Engineering a minibinder against ribonuclease P protein

The target is the ribonuclease P protein component from Cellvibrionales.

Target sequence: MPGLNTFSKTSRLLNPASYAAVFDGCSEKASNKIGTLLSVETTLPEARIGIIVAKRQIKRASQRNRVKRLVREDFRLRSFEQSADYVFLARHSCTGLSKKQFSYELDSLWRKLVASKRSLNTSQ

Starting binder sequence: QYDEEIVELLRAMVKLLAGDYGNPKNYAKLEKIFEEVEENLSSGMSVDDLFDKVMDAFDKLEKENQ

In silico complex, binder last:
């Protein structure tokens, strides 16, 4: 078979096709004051997340990076039974929250999004 | 070939944000948004940058409609 060394990264969420698949096919969506969380189920072995923080929502680069760090750190601590691709779209209100307040709001989003997922306990 | 995935993502972003407006009267303007952003695409443009450009184009059209 021809070599795979020249392939783009087709399995990463960050590639444009993966983002487009979430936007076009999202089956679940949750919003609150910090942003919107979209999901689409996949057959991949792991959950993945893309984080979009537009300059128009959050002007300061340090605040955009802070949001990305907080979302990424939270995501790494979560367990998912069935893999899905997620996209978080940040809103301006992220900048007015302490770390504790942000974590609380983010947890609220995740609870809304996965509350109907009864399969979370199949990995026990 | 090299920008087909970016163009597909651009289309998906425009469709997503058009749904937030909820008004088909903007469809001709949505085509203009797509064309303007597409003409300014670059290899390696980040998803953040693309979304920002799309939002900026929507904002400009919103101002023109006032």
């Amino acid at each position: 078979m021809p070599g795979l060394n020249t392939f783009s990264k087709t399995s990463r969420l960050l590639n444009p096709a993966s983002y487009a698949a979430v936007f076009d096919g999202c089956s679940e969506k949750a919003s609150n004051k910090i942003g919107t969380l979209l999901s689409v189920e996949t057959t991949l072995p792991e959950a993945r997340i893309g984080i979009i923080v537009a300059k128009r929502q959050i002007k300061r680069a340090s605040q955009r990076n802070r949001v990305k760090r907080l979302v990424r750190e939270d995501f790494r601590l979560r367990s998912f039974e069935q893999s899905a691709d997620y996209v978080f779209l940040a809103r301006h209100s992220c900048t007015g929250l302490s770390k504790k307040q942000f974590s609380y709001e983010l947890d609220s989003l995740w609870r809304k999004l996965v509350a109907s997922k009864r399969s979370l306990n199949t990995s026990q | 070939q090299y920008d087909e995935e970016i163009v597909e993502l651009l289309r998906a972003m425009v469709k997503l944000l058009a749904g937030d407006y909820g008004n088909p009267k903007n469809y001709a303007k949505l085509e203009k948004i797509f064309e303007e952003v597409e003409e300014n695409l670059s290899s390696g443009m980040s998803v953040d940058d693309l979304f920002d450009k799309v939002m900026d184009a929507f904002d400009k059209l919103e101002k023109e409609n006032q």

All structures and outcomes described here are computed predictions, and none has been measured.

The first design puts tryptophan in place of Ala12 and glutamate in place of Asp56. It ranks lower than the starting binder, which remains the incumbent, or best design so far. Ala12, in binder helix 1, lies against the target's Ala20 and Phe23, while Asp56, in helix 3, forms a salt bridge with the target's Arg56. The edited binder cannot be placed reliably. Tryptophan may be too bulky here, but neither edit is tested alone.

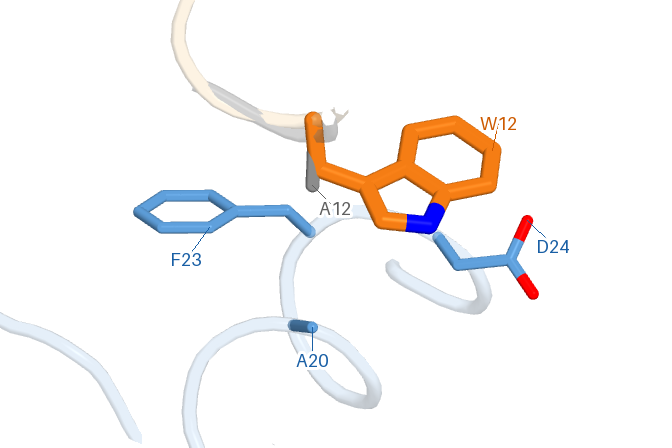
Tryptophan in place of Ala12 near target Ala20, Phe23 and Asp24, with the old side chain gray, the new one orange and target residues blue. Dashes in these pictures mark polar contacts in a single prediction; the text counts only contacts that most of the models share.

With glutamate in place of both Asp56 and Asp59, the design ranks higher, and both edits are carried forward. Each aspartate in helix 3 had a salt bridge to the target's Arg56. Glu59 preserves its bridge, whereas Glu56 rests against the arginine. Elsewhere, binder Asp20 gains a salt bridge to target Lys29. Glutamate carries the same charge one methylene farther out, which may let the binder settle more favorably.

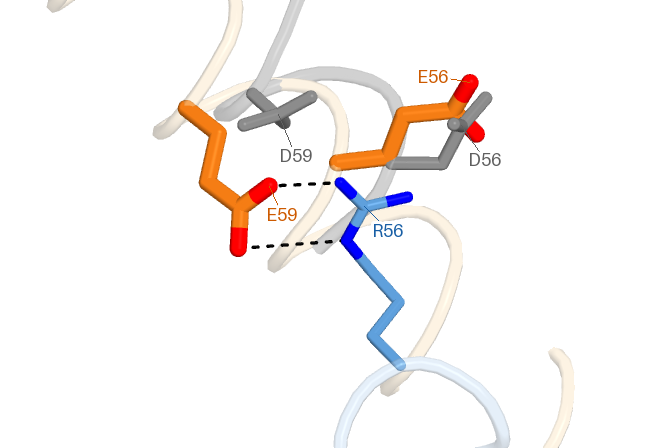
Glutamate in place of Asp56 and Asp59, beside target Arg56.

Glutamine in place of both Leu9 and Glu56 ranks far lower than the incumbent. Leu9, in helix 1, nestles among Pro16, Tyr19, Ala20 and Phe23 of a target helix, and Glu56 touches target Arg56. No dependable complex emerges after the edits. A polar amide probably suits Leu9's hydrophobic surroundings poorly, although the charge lost at binder position 56 may contribute.

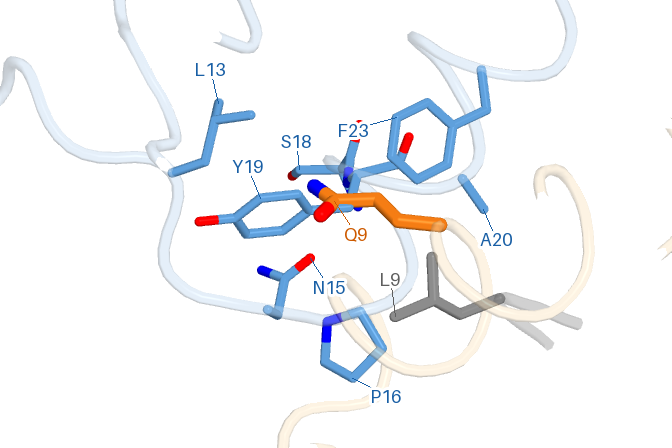
Glutamine in place of Leu9, overlaid on the incumbent's pose near target Pro16, Tyr19, Ala20 and Phe23.

Next come threonine in place of Asp48 and isoleucine in place of Glu56, a pair that ranks far lower. From helix 3, Asp48 hydrogen-bonds to the backbone of target Val53 and pairs with the charge of target Lys68, while Glu56 meets target Arg56. The new binder's placement is uncertain. Both edits remove negative charge facing basic residues, and both add beta-branched side chains that can strain a helix, so either could be responsible.

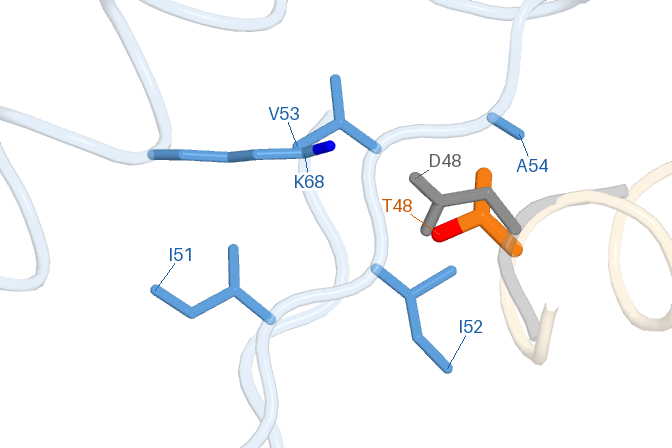
Threonine in place of Asp48, near target Ile52, Val53, Ala54 and Lys68.

A design with leucine in place of Phe51 and glutamine in place of Glu56 ranks lower. Phe51, in helix 3, covers the target's strand residues Ile52 and Leu89. Leucine keeps Ile52 but exchanges Leu89 for target Ala54. Gln56 still touches target Arg56, now without a complementary charge. Shorter hydrophobic reach and weaker electrostatic attraction are both plausible costs.

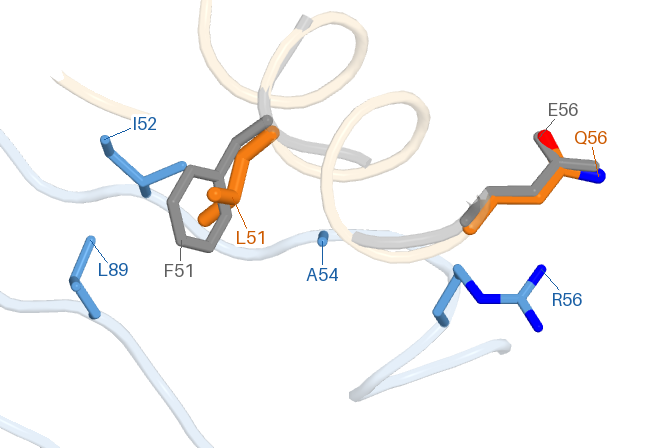
Leucine in place of Phe51 and glutamine in place of Glu56, with target Ile52, Ala54, Arg56 and Leu89.

Tryptophan in place of Asp20, together with glutamate in place of Asp52, also ranks lower. In helix 1, position 20 gives up its salt bridge to target Lys29 and leans on target Leu89 instead. In helix 3, Glu52 retains the hydrogen bonds to the target backbone at Lys55 and Arg56 and adds a salt bridge to Arg56, but loses touch with target Ala54. The new contacts apparently fail to make up for the old.

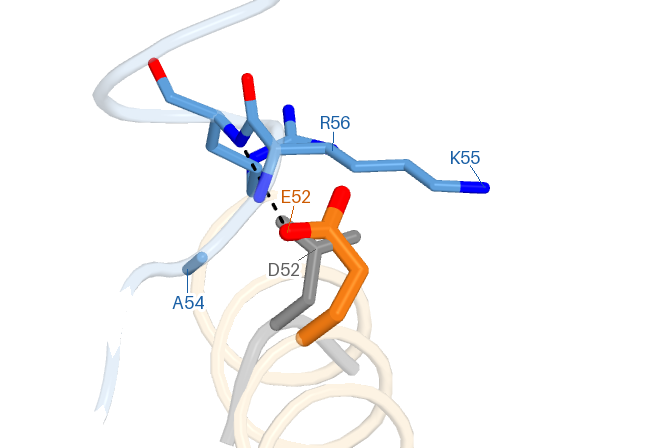
Glutamate in place of Asp52, beside target Ala54, Lys55 and Arg56.

When the binder takes proline in place of Ala12 and leucine in place of Phe51, it ranks far lower. The original residues meet the target at Ala20 and Phe23 and at Ile52 and Leu89, respectively, and the edited binder finds no convincing position. Proline lacks a backbone amide hydrogen and probably disrupts helix 1, though the leucine may share the blame.

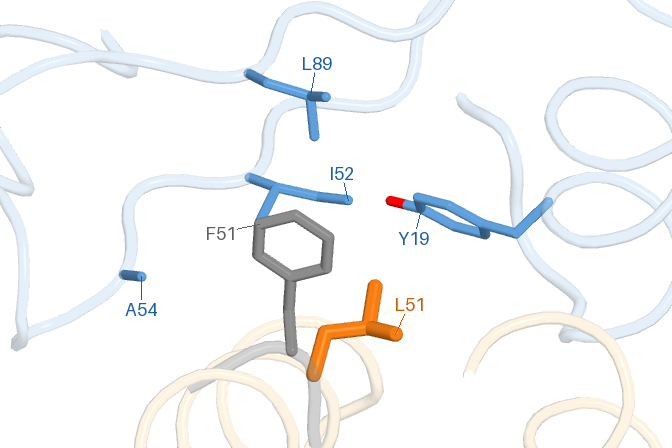
Leucine in place of Phe51, among target Tyr19, Ile52, Ala54 and Leu89.

Glutamine in place of Glu5 ranks about level with the incumbent and is not kept. Near the start of helix 1, either side chain lies against target Pro16 and Ala17, while binder Asp52 loses some contact with target Lys55 after the edit. Glutamine and glutamate are similar in size, so in this setting the charge seems dispensable.

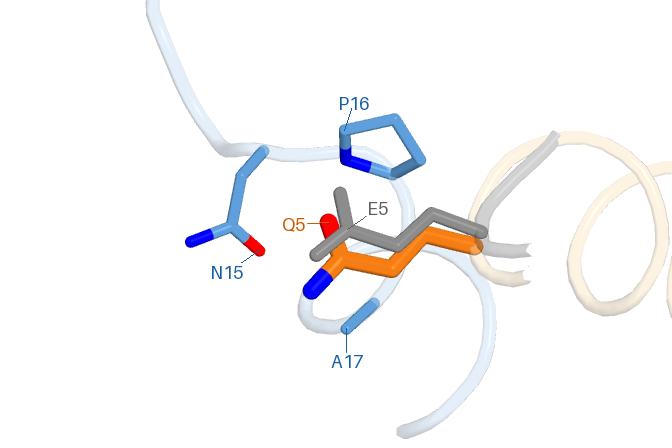
Glutamine in place of Glu5, near target Asn15, Pro16 and Ala17.

A single edit, tryptophan in place of Met13, leaves the design ranking far lower. Met13 extends from helix 1 onto target Phe23, and with tryptophan there the prediction yields no trustworthy arrangement of the two proteins. The likely explanation is that a slender, flexible methionine fits a space that a rigid indole cannot.

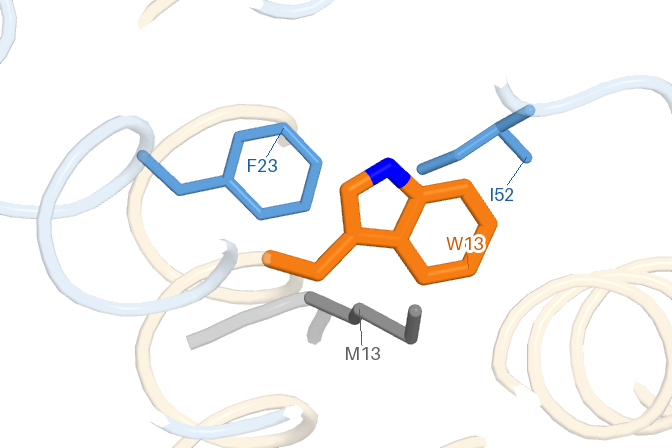
Tryptophan in place of Met13, near target Phe23 and Ile52.

With tryptophan in place of both Leu16 and Phe51, the design ranks higher and becomes the incumbent. In helix 1, Trp16 keeps leucine's contacts with target Phe23 and Leu38 and also reaches Leu89. In helix 3, Trp51 keeps target Ile52 and Leu89 and adds Phe23. Meanwhile, binder Ala12 loses target Phe23, and binder Asp52 loses its contact and backbone hydrogen bond with target Lys55. Fuller coverage of the hydrophobic surface seems to outweigh these losses, though neither tryptophan can be credited alone.

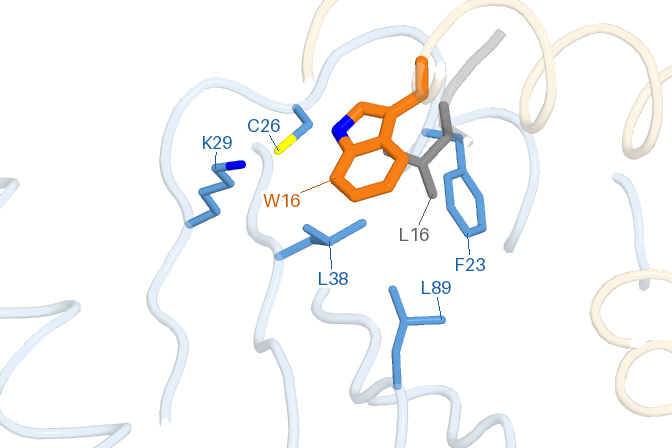
Tryptophan in place of Leu16, among target Phe23, Cys26, Lys29, Leu38 and Leu89.

Asparagine in place of Asp20 and glutamate in place of Asp49 leave the ranking essentially unchanged, so the incumbent stays. In helix 1, Asn20 still touches target Lys29, with a hydrogen bond replacing the salt bridge. In helix 3, Asp49 only grazes target Lys55, and Glu49 has no lasting partner. A neutral polar group may therefore be enough beside Lys29.

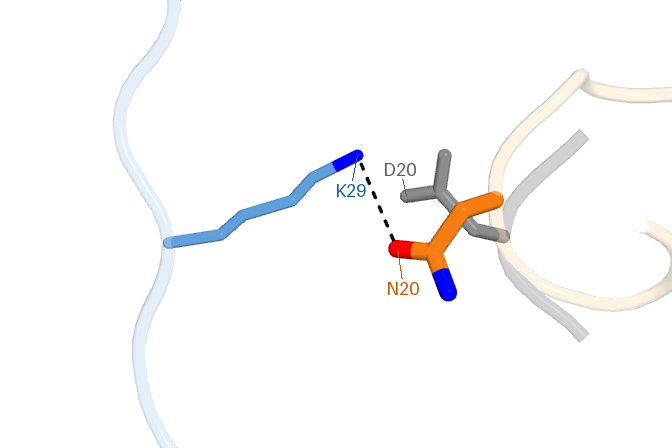
Asparagine in place of Asp20, beside target Lys29.

Glutamine in place of Glu5 returns, now in the binder carrying Trp16 and Trp51. This time it ranks higher and is kept. Gln5 preserves the contacts with target Pro16 and Ala17 and adds a hydrogen bond to the Ala17 backbone. Binder Tyr2 also settles against target Pro16, and binder Glu8 against target Ala20. An amide can donate a hydrogen bond where a carboxylate cannot, and the tryptophans may have shifted helix 1 enough to make that useful.

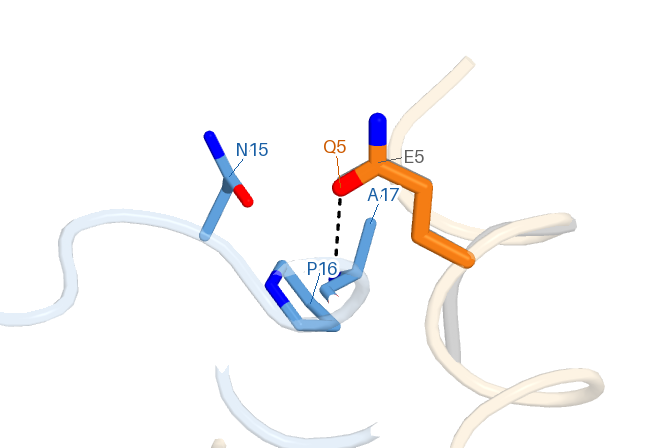
Glutamine in place of Glu5, with target Asn15, Pro16 and Ala17.

The design with asparagine in place of Asp52 ranks lower. Like aspartate, this helix 3 residue touches target Ala54 and Arg56 and hydrogen-bonds to the Arg56 backbone, and it even adds a bond to the backbone of target Lys55. The local contacts thus do not explain the result. Losing charge beside a basic loop may matter, as may distant changes: binder Tyr2 leaves target Pro16, and binder Gln5 loses its bond to target Ala17.

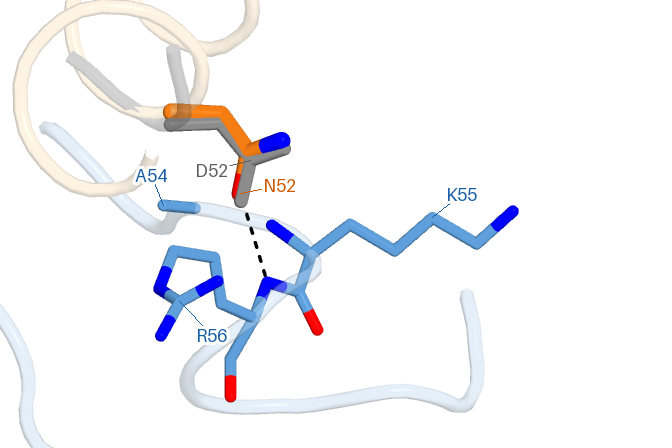
Asparagine in place of Asp52, beside target Ala54, Lys55 and Arg56.

Combining alanine in place of Asp48 with glutamate in place of Met55 gives a design that ranks lower. Alanine only brushes the target, forfeiting the hydrogen bond to its Val53 backbone and the salt bridge to its Lys68. Farther along helix 3, Glu55 hydrogen-bonds to target Gln57, where methionine had no consistent contact. The binder's Tyr2 contact and Gln5 hydrogen bond also disappear. Losing Asp48 seems the likelier cost, although it is not isolated.

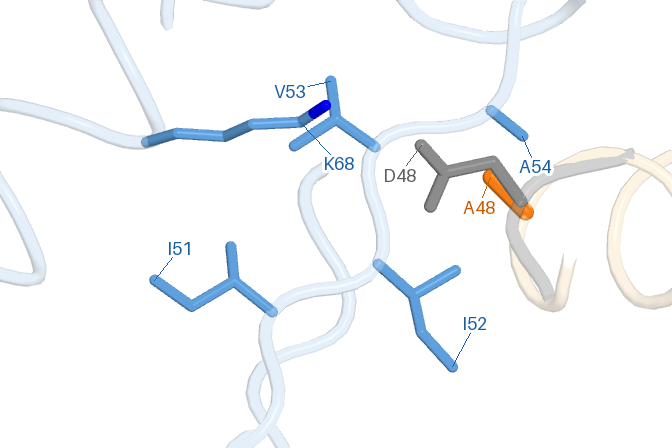
Alanine in place of Asp48, near target Ile52, Val53, Ala54 and Lys68.

With alanine in place of Leu9 and glycine in place of Asp52, the binder ranks lower. Ala9 reaches target Pro16 but no longer Tyr19, Ala20 or Phe23. Gly52 merely skims target Ala54 and Arg56, without the backbone hydrogen bond. Binder Ala12 gains target Phe23 and Asp24, and binder Lys15 forms a salt bridge to Asp24, but these additions apparently cannot compensate for trimming two well-engaged side chains.

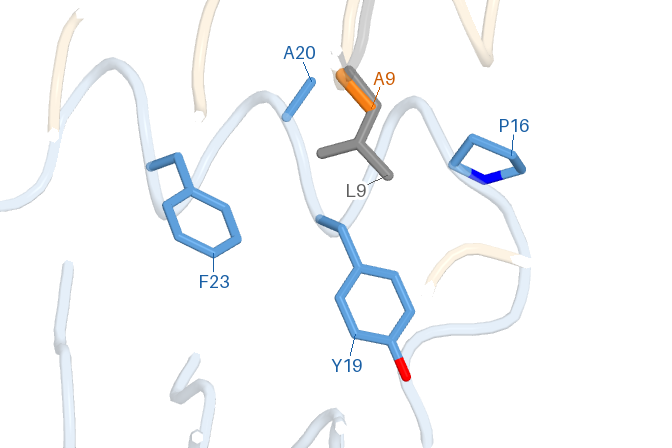
Alanine in place of Leu9, facing target Pro16, Tyr19, Ala20 and Phe23.

Methionine in place of Tyr2 ranks lower as well. At the tip of helix 1, tyrosine rests on target Pro16, whereas methionine makes no stable contact, and the hydrogen bond from binder Gln5 to target Ala17 is lost. Aromatic rings often stack well on proline, so tyrosine may help hold this end of the helix in position.

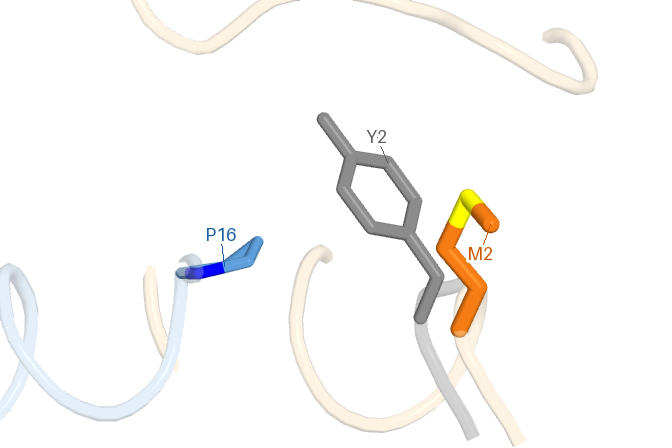
Methionine in place of Tyr2, near target Pro16.

Another design pairs alanine in place of Leu9 with glutamate in place of Met55, and it ranks lower. Ala9 again keeps only target Pro16, giving up Tyr19, Ala20 and Phe23. Glu55, replacing a methionine with no regular partner, makes only glancing contact with target Ala54, Arg56 and Gln57. Binder Val47 gains contact with Pro16 as binder Tyr2 loses it. The missing leucine bulk is the most plausible cause.

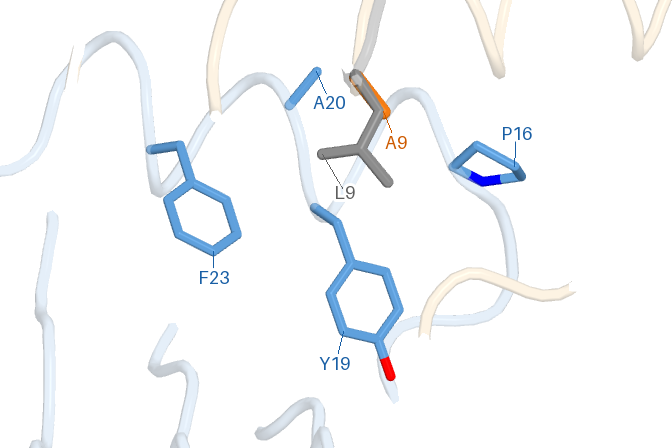
Alanine in place of Leu9, with target Pro16, Tyr19, Ala20 and Phe23.

Glutamine in place of Leu30 with glutamate in place of Met55 ranks about the same as the incumbent, and neither edit is kept. Position 30, in helix 2, has no persistent target contact with either side chain. Glu55 gains a hydrogen bond to target Gln57, while binder Tyr2 slips off target Pro16. Glu55 appears tolerable, which suggests that the alanines at positions 48 and 9 were the costly edits when paired with it.

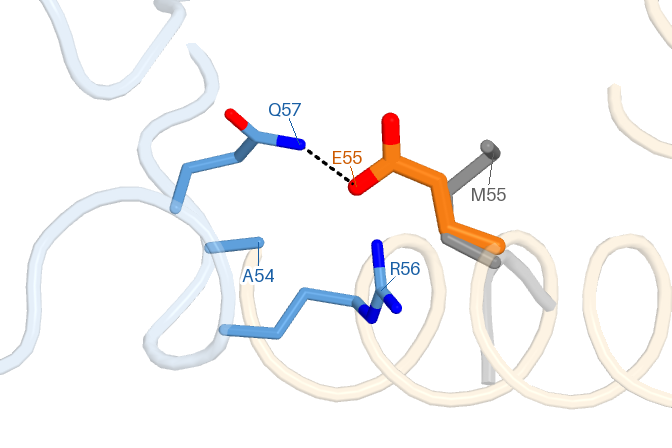
Glutamate in place of Met55, near target Ala54, Arg56 and Gln57.

The best design overall carries glutamine in place of Glu5, tryptophan in place of Leu16 and Phe51, and glutamate in place of Asp56 and Asp59. It ranks far higher than the starting binder, and its interface is predicted with confidence.

Final binder sequence: QYDEQIVELLRAMVKWLAGDYGNPKNYAKLEKIFEEVEENLSSGMSVDDLWDKVMEAFEKLEKENQ

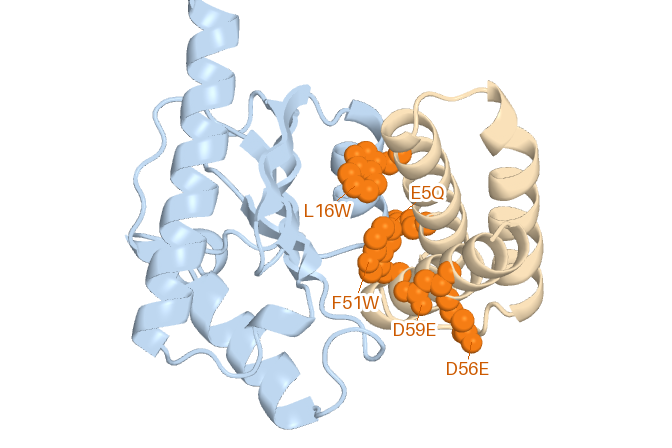
The whole final complex, with the target pale blue, the binder pale orange and side chains that differ from the start as orange spheres.

Against this target, the predictions favor a hydrophobic center supplied by binder helices 1 and 3. Leu9 fits along the target helix from Pro16 to Phe23, Met13 meets Phe23, and Val47 touches target Tyr19 and Ile52. Large aromatics at binder positions 16 and 51, favored as a pair, cover target Phe23, Leu38, Ile52 and Leu89. With those in place, Tyr2 and Gln5 of the binder suit the edge at target Pro16 and Ala17.

Around that center, the predictions favor acidic binder residues facing the target's basic ones: Asp48 for Lys68 and the Val53 backbone, Asp52 for the Arg56 backbone, and glutamates at positions 56 and 59 for Arg56. Binder position 20 appears to need only an acidic or neutral polar side chain for target Lys29, and positions 30, 49 and 55 seem permissive. The binder edits to avoid most clearly are tryptophan at 13, asparagine at 52 and methionine at 2. Paired edits also argue, less directly, against a small or polar residue at 9, tryptophan or proline at 12, leucine at 51, and removing the charge at 48 or 56.